Researcher: How does a nanobody grip a helical surface where greasy side chains lie among charged ones? Covering hydrocarbon is generally favourable, but stripping water from a charge is costly. Our target, an archaeal HEPN domain-containing protein, presents that mixture.

The target sequence is: MVRDVKRSDAPRYIRQAEEFIASAQDNLEKERFNAAGFEATQSMINANDALTSHFLGKRASADHREAIRLHIDVVKVLNDSDYRKSLKDALEMRSEFGYLGKQMVEKDARRLIVSSIKFIAWVKNKIS

The starting nanobody is: EVQLVESGGGLVQAGGSLRLSCVASGITVSTALIAWYRQPPGNERDWVATIWGTITFYADSVKGRFTVSRDNAKNTLYLQMNSLEPEDTATYYCWDFFNNIWGQGTLVTVSS

Predicted structure:
């Protein structure tokens, strides 16, 4: 489901992304790797919502395929670097460990956090 | 007001070493999320390394050659660059994630 939102909502989604990535780092330090990875992914979803809100006036609601599609629509408008693979990989990993009860190892949680930080940096650069 | 000021850039021969500094004010580097980026001539900024609390991350292209560290008493971050190659030539920036503040940059030129 795609929802209409205001372009002016984008800063709110960035602040939510920042809150999640801060929590992810705390959990990484405490070796709570599933929690760290989940929160890093939530951070990236919120940053993507900021991106699509800013450029399209839309965000995905409860449908990750829609989130990826909206990301692609922004990339087409910008004719720019494409972070869809980072977003796809994060969502697949979260589904995998959430659905099958897989334990995320430190390496995976660290990779998701780095990916999220880079994604957010890119979004901040585009909407600033 | 948050400010980041890079220094230590210059001309160095391939294989050489250089240490960059990023002096911060308005934030505490021990708890900040600070990243080093570089912009090669005519190209976009590329991520180099990140330090956040006790955790460090490096781009594959610099792993094993570059090290981020900090001096909390001086509120300063360092980027130690070893085994420099001509493709490391760039303007190097430090960036504060949460405040979205960039330094002015410091130019590193690696000659062959």
């Amino acid at each position: 489901m795609v929802r209409d939102v205001k372009r002016s909502d984008a800063p709110r989604y960035i602040r939510q992304a920042e809150e999640f990535i801060a929590s992810a780092q705390d959990n990484l330090e405490k070796e709570r790797f599933n929690a760290a990875g989940f929160e890093a992914t939530q951070s990236m979803i919120n940053a993507n919502d900021a991106l699509t809100s800013h450029f399209l006036g839309k965000r995905a609601s409860a449908d990750h395929r829609e989130a990826i599609r909206l990301h692609i629509d922004v990339v087409k408008v910008l004719n720019d670097s494409d972070y869809r693979k980072s977003l796809k990989d994060a969502l697949e990993m979260r589904s995998e460990f959430g659905y099958l009860g897989k334990q995320m190892v430190e390496k995976d949680a660290r990779r998701l956090i780095v990916s999220s930080i880079k994604f957010i940096a890119w979004v901040k650069n585009k909407i600033s | 007001e948050v400010q980041l000021v890079e220094s230590g850039g210059g001309l160095v021969q391939a294989g050489g070493s250089l240490r960059l500094s990023c002096v911060a004010s308005g934030i505490t580097v021990s708890t900040a999320l600070i990243a080093w980026y570089r912009q090669p001539p005519g190209n976009e900024r590329d991520w180099v390394a990140t330090i956040w609390g006790t955790i460090t991350f490096y781009a594959d292209s610099v792993k094993g050659r570059f090290t981020v560290s900090r001096d909390n008493a001086k509120n300063t971050l360092y980027l130690q660059m070893n085994s420099l190659e001509p493709e490391d030539t760039a303007t190097y920036y430090c960036w504060d994630f949460f405040n979205n503040i960039w330094g002015q940059g410091t130019l590193v030129t690696v000659s062959s």

Modeller: All the structures and binding outcomes here are computed, and none is measured. Numbering runs sequentially along each chain, without an antibody scheme. The site includes the target's hydrophobic Ile21, Leu28, Val114, Ile117 and Ile120, alongside Glu18, Gln25, Glu29, Arg110 and Lys124. The nanobody meets it with its three binding loops, CDR1 to CDR3, and framework Trp47. Each variant is made from, and compared with, the best design so far, called the reference.

Researcher: What does L33D do in CDR1?

Modeller: It is predicted to bind far more weakly. The binder's Leu33 rests against the target's Ile117, and with aspartate no reliable binding arrangement emerges. Putting a carboxylate against hydrocarbon is the likely cost.

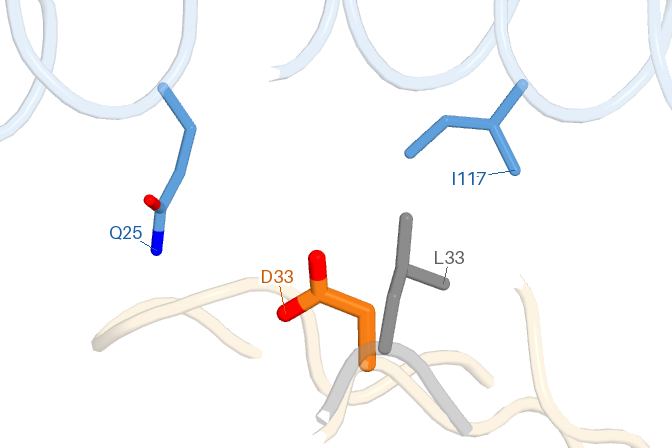
L33D overlaid on the reference pose near Gln25 and Ile117, with the old side chain gray, the new one orange and target residues blue. Each close-up shows one of several predicted models, with close polar atoms joined by dashes; the text follows the consensus of the predictions, so the two can differ.

Researcher: And T54D, in CDR2?

Modeller: That substitution is predicted to be neutral, so it is not kept. Thr54 only grazes the target's Glu29, and aspartate finds no lasting partner. The neighbouring binder residue Ile55 loses its contact with Glu29, apparently at little cost.

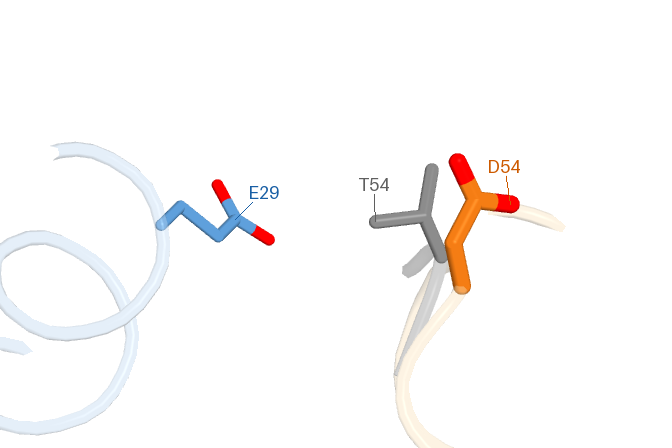
T54D beside the target's Glu29.

Researcher: What about F97Y, adding a hydroxyl in CDR3?

Modeller: It is predicted to impair binding severely. Phe97 lies against the target's Ile21, Ile117 and Ile120 and makes a backbone hydrogen bond to Lys124. The tyrosine variant cannot be placed with confidence, perhaps because those isoleucines offer a buried hydroxyl no partner.

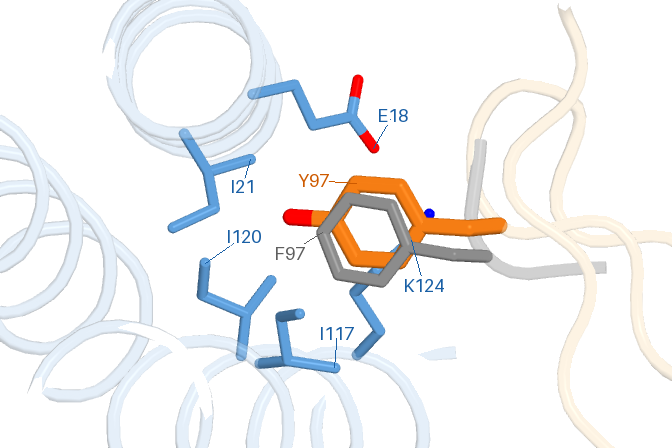
F97Y with target residues Glu18, Ile21, Ile117, Ile120 and Lys124.

Researcher: How does W95F fare in the same loop?

Modeller: It is predicted to bind about as well, and the reference stays. Either ring touches the target's Ala121. The binder's Phe97 trades contact with the target's Ile21 for Ala121, and its Asn100 leaves the target's Lys124. A smaller aromatic seems sufficient here.

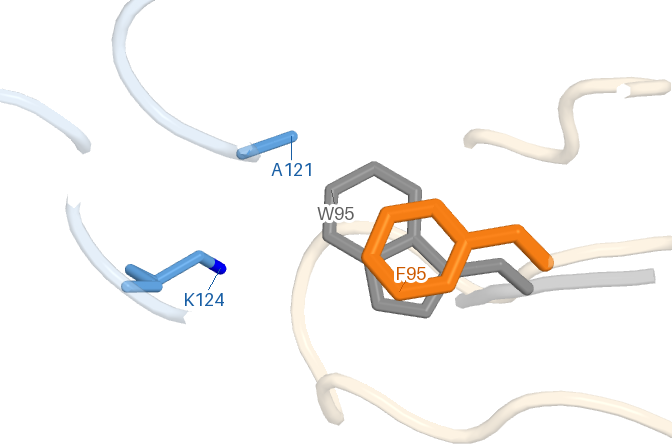
W95F near the target's Ala121 and Lys124.

Researcher: What happens with T54K in CDR2?

Modeller: This variant is predicted to bind more tightly and becomes the reference. Lysine, like threonine, merely brushes the target's Glu29, so direct contacts don't explain the gain. Longer-range attraction to that glutamate is plausible, although aspartate's neutral result suggests charge is not the whole story.

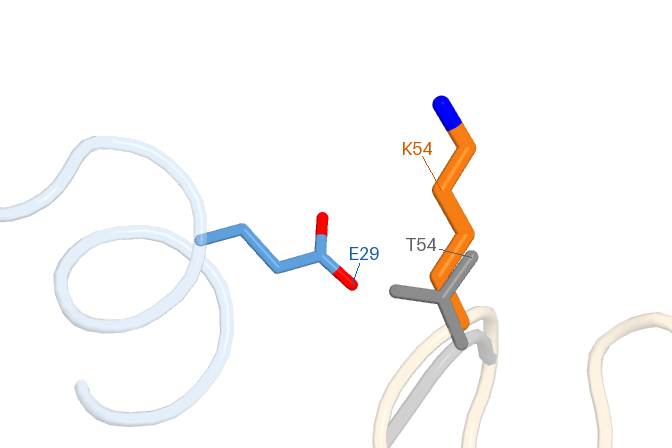
T54K beside the target's Glu29.

Researcher: And next door, I55R?

Modeller: Binding is predicted to be far worse. Ile55 sits against the target's Leu28 and Glu29, while the arginine variant has no dependable pose. Arginine could in principle pair with glutamate, but a compact hydrophobic contact with Leu28 probably matters more.

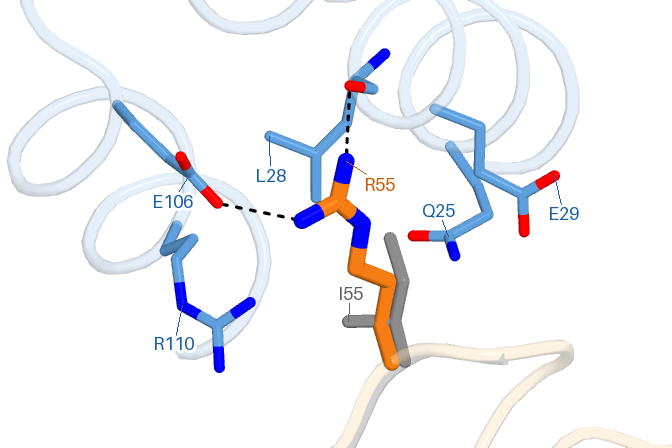
I55R with target residues including Leu28, Glu29 and Arg110.

Researcher: What does a larger ring do, with F57W in CDR2?

Modeller: It is predicted to improve binding and joins T54K in the reference. Before the substitution, Phe57 touches the target's Leu28, Arg110, Ile113 and Val114. Tryptophan gives up Leu28, keeps the others and adds a hydrogen bond to the backbone of Arg110. Its ring NH, a donor that phenylalanine lacks, may account for the benefit. Elsewhere, the binder's Trp52 gains contact with the target's Ile117, while its Ile55 loses Glu29.

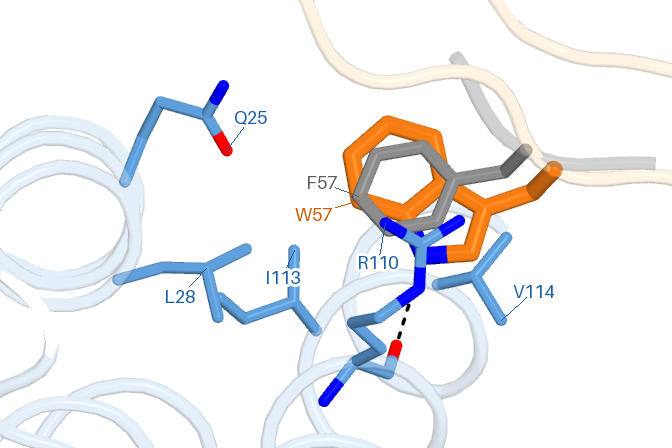
F57W with target residues including Leu28, Arg110, Ile113 and Val114.

Researcher: How about N100S in CDR3?

Modeller: Predicted binding is essentially unchanged, so Asn100 stays. Asparagine leans on the target's Lys124, whereas serine hydrogen-bonds to it. That bond may be offset by lost packing, of the binder's Trp57 on the target's Arg110 and of its Phe97 on the target's Glu18.

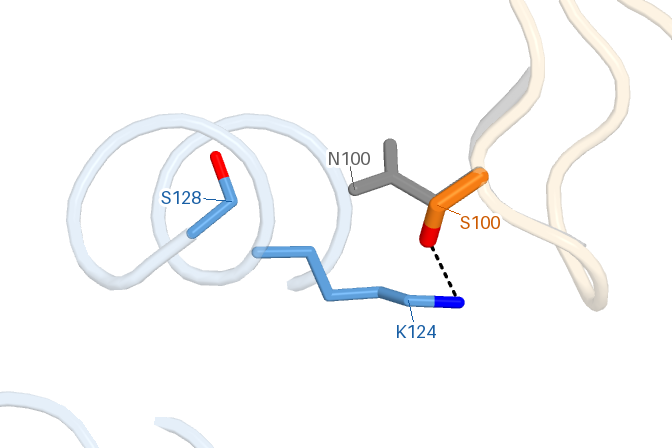
N100S near the target's Lys124 and Ser128.

Researcher: What comes of G53R in CDR2?

Modeller: It is predicted to bind more weakly. Gly53 hardly reaches the target's Glu29, while arginine lies along Gln25 and forms salt bridges with Asp26 and Glu29. The binder's Trp57, Phe97 and Phe98 gain contacts too. However, its Trp47 comes off the target's Val114, and its Trp52 loses a backbone hydrogen bond to Gln25. Accommodating the side chain may disturb the fit by more than the salt bridges repay.

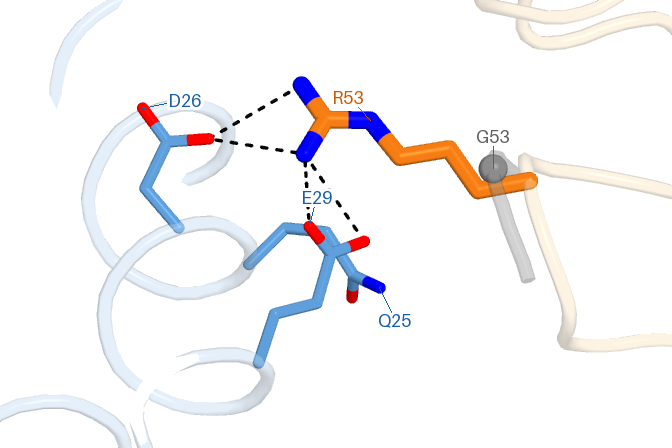
G53R with the target's Gln25, Asp26 and Glu29.

Researcher: And the opposite charge, G53D?

Modeller: That is predicted to be strongly deleterious. Aspartate brings a negative charge close to the target's Glu29. The same Trp47 and Trp52 contacts disappear, as does the backbone hydrogen bond from the binder's Thr56 to the target's Arg110, though Trp57 gains the target's Ile117. With both charges disfavoured, glycine's small size or backbone freedom probably matters, and repulsion may add to the damage.

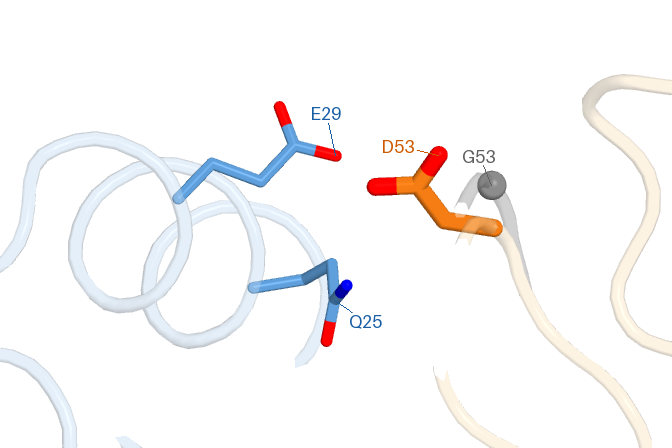
G53D with the target's Gln25 and Glu29.

Researcher: What is the effect of F98L in CDR3?

Modeller: The variant is predicted to bind much worse. Phe98 lies against the target's Glu18, and with leucine the complex is no longer confidently modelled. A broad ring may cover the glutamate's carbon chain, or support the loop, in a way leucine cannot.

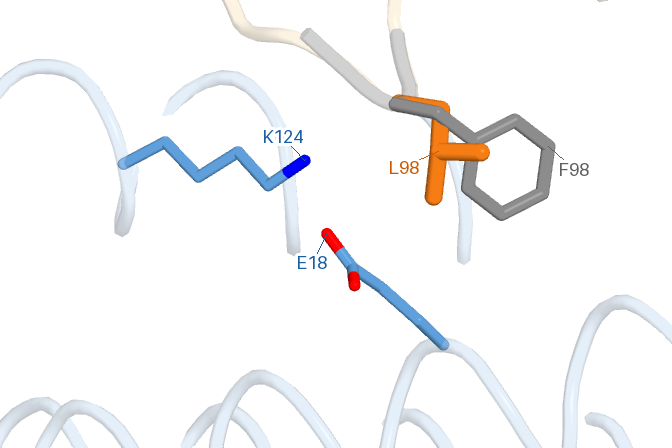
F98L overlaid on the reference pose, near the target's Glu18 and Lys124.

Researcher: And N100M, in that loop too?

Modeller: It is predicted to impair binding greatly. Methionine keeps asparagine's contact with the target's Lys124 and adds Ala121 and Asn125, while the binder's Lys54 and Ile55 engage the target's Glu29. But the binder's Phe97 loses the target's Glu18 and Ile21. The longer side chain may unseat that ring, a cost the extra contacts seemingly cannot cover.

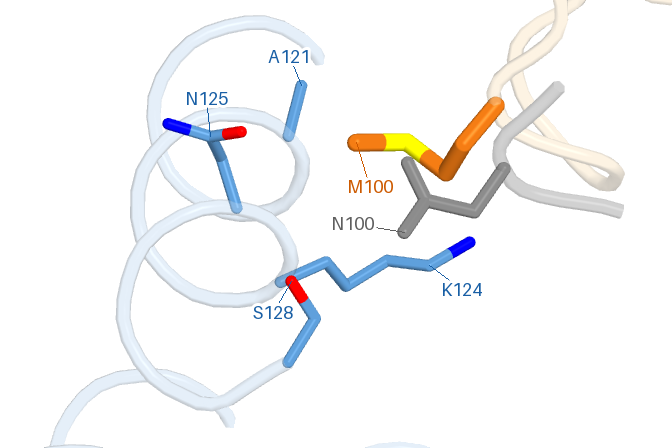
N100M with the target's Ala121, Lys124, Asn125 and Ser128.

Researcher: What about F97L, which stays hydrophobic?

Modeller: Much weaker binding is predicted. Leucine retains the target's Ile117 and Ile120 and the backbone hydrogen bond to Lys124, but lacks phenylalanine's contacts with Glu18 and Ile21. The ring appears to span two target helices where leucine reaches just one.

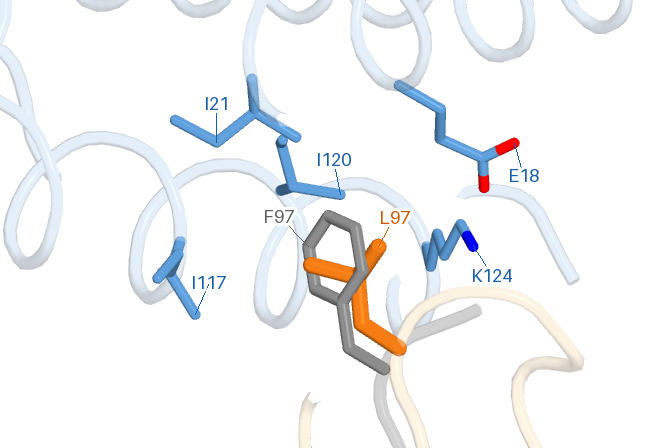
F97L with target residues Glu18, Ile21, Ile117, Ile120 and Lys124.

Researcher: How does W52G fare in CDR2?

Modeller: It is predicted to bind better and is carried forward with T54K and F57W. Trp52 touches the target's Ile21, Ala22, Gln25 and Ile117, with a backbone hydrogen bond to Gln25, whereas glycine only skims Gln25 and Glu29. In exchange, the binder's Lys54 gains a backbone hydrogen bond to Glu29, its Ile55 regains Glu29 and its Trp95 reaches Ile117. Removing the bulk may let these residues settle closer.

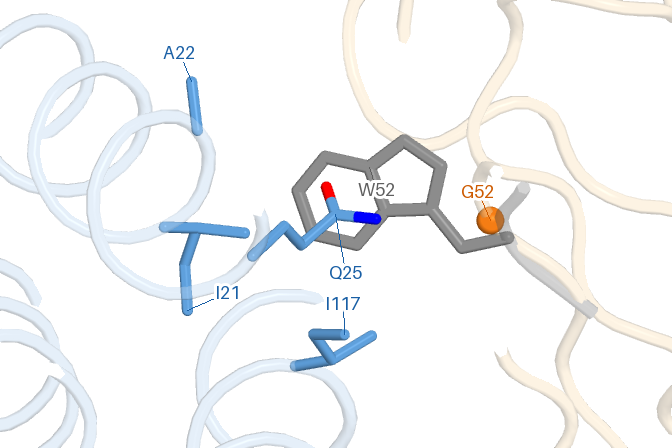
W52G with the target's Ile21, Ala22, Gln25 and Ile117.

Researcher: What does K54Y do on that background?

Modeller: It is predicted to be highly deleterious. Both residues make the same backbone hydrogen bond to the target's Glu29, so the contacts offer no explanation. Losing a positive charge near that glutamate may contribute, as may adding a rigid ring.

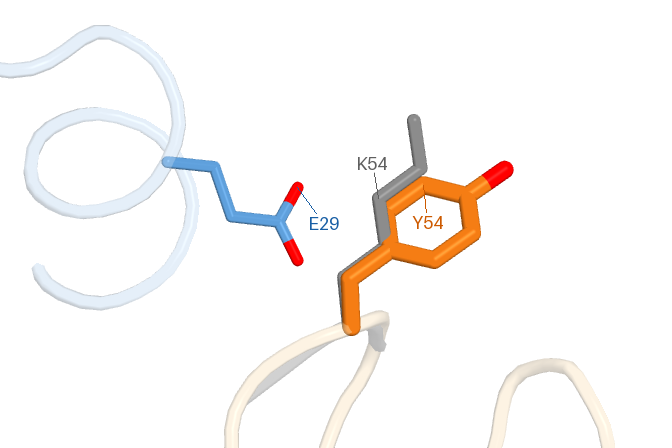
K54Y beside the target's Glu29.

Researcher: And F97Y, made in the current reference?

Modeller: Again it is predicted to bind far more weakly. Phe97 here contacts the target's Glu18, Ile21, Ile117 and Ile120, and tyrosine leaves the placement uncertain. The apparent intolerance of a hydroxyl persists despite the changes in CDR2.

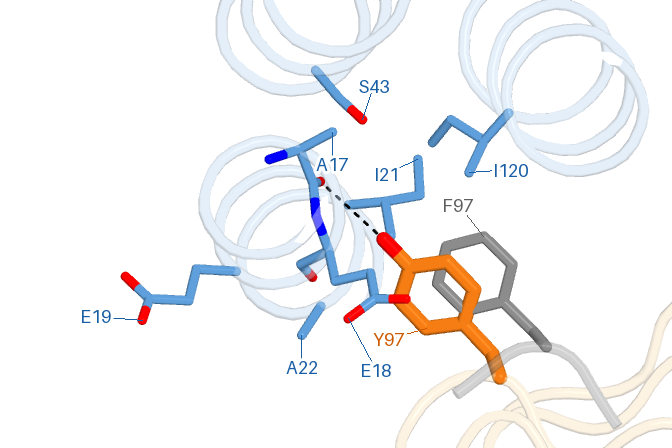
F97Y with target residues including Glu18, Ile21, Ala22 and Ile120.

Researcher: What happens with N100W in CDR3?

Modeller: A large loss of binding is predicted. Asn100 rests on the target's Lys124, but tryptophan yields no trustworthy arrangement. Taken with serine and methionine, this suggests that the position suits small polar residues over large hydrophobic ones.

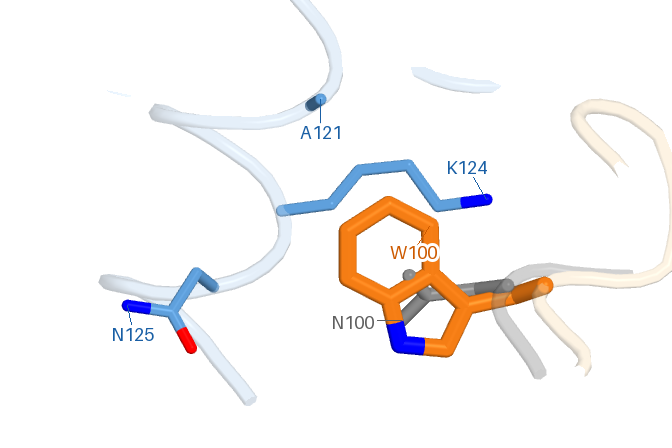
N100W near the target's Ala121, Lys124 and Asn125.

Researcher: How about G52R in CDR2?

Modeller: It is predicted to bind worse. Where glycine makes only glancing contact, arginine presses on the target's Ala22 and Gln25 and hydrogen-bonds to Gln25 through both backbone and side chain. Yet the binder's Lys54 loses its backbone bond to the target's Glu29. That bond is also absent with tryptophan at 52, so bulk here may hold the loop out of position.

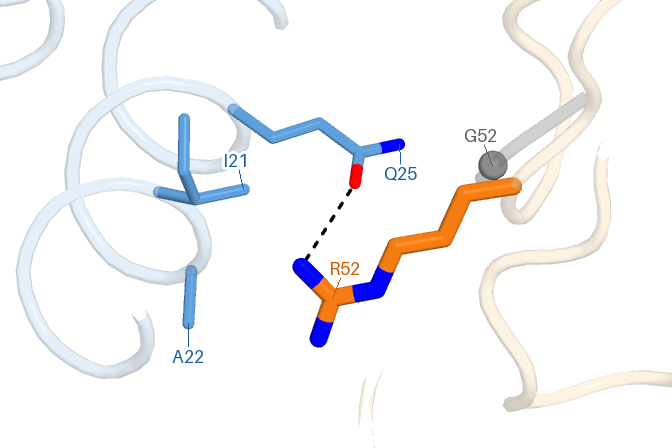
G52R with the target's Ile21, Ala22 and Gln25.

Researcher: And L33T, in CDR1?

Modeller: It is predicted to be neutral, and Leu33 is retained. Leucine contacts the target's Gln25 and Ile117, while threonine instead hydrogen-bonds to Gln25. The trade seems even, which suggests that aspartate's earlier penalty owes more to charge than to polarity alone, although the backgrounds differ.

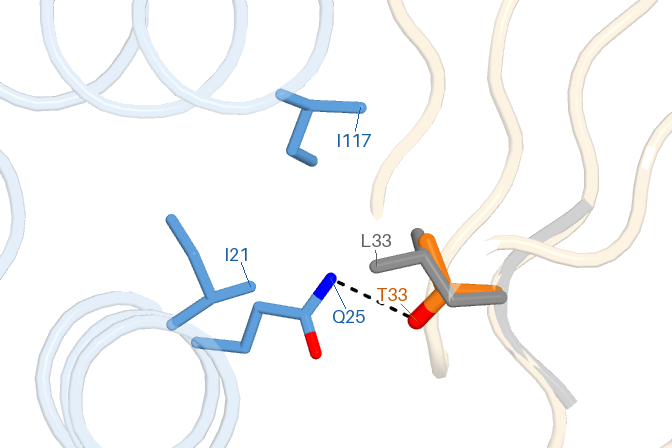
L33T with the target's Ile21, Gln25 and Ile117.

Researcher: Which design comes out best overall?

Modeller: The one carrying W52G, T54K and F57W, all in CDR2. It is predicted to bind far more tightly than the starting nanobody, with a confidently modelled interface.

Its sequence is: EVQLVESGGGLVQAGGSLRLSCVASGITVSTALIAWYRQPPGNERDWVATIGGKITWYADSVKGRFTVSRDNAKNTLYLQMNSLEPEDTATYYCWDFFNNIWGQGTLVTVSS

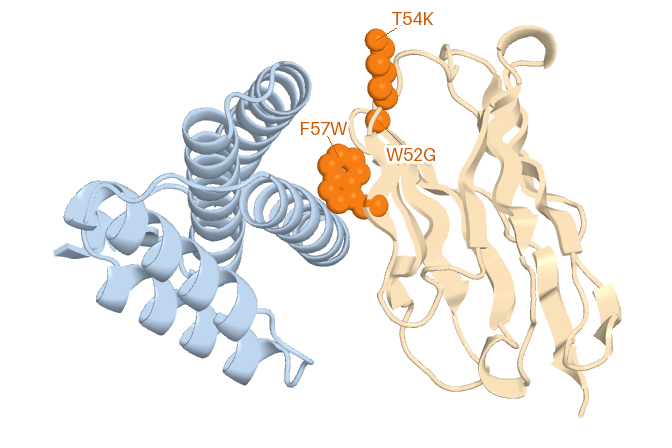
The whole final complex, with the target pale blue, the binder pale orange and the substituted positions 52, 54 and 57 as orange spheres.

Researcher: So what does this target want from a binder?

Modeller: The predictions favour well-fitted hydrophobic contacts supported by backbone hydrogen bonds. In CDR3, that means Phe97 bridging the target's Ile21, Ile117 and Ile120, Phe98 over Glu18 and Ala22, tryptophan or phenylalanine at 95 against Ala121, and a small polar residue at 100 beside Lys124. Binder position 33 accepts leucine or threonine. Framework Trp47 covers the target's Val114 and Lys118, though no variant tests it.

In CDR2 they favour glycines at 52 and 53, lysine at 54 near the target's Glu29, isoleucine at 55 on Leu28, and tryptophan at 57, which covers Ile113 and Val114 while bonding to the backbone of Arg110.

They disfavour aspartate at binder position 33, bulk at 52, either charge at 53, tyrosine at 54, arginine at 55, tyrosine or leucine at 97, leucine at 98 and large hydrophobic residues at 100. On this surface, a side chain that adds contacts of its own can still weaken predicted binding, so judge it also by what its neighbours lose.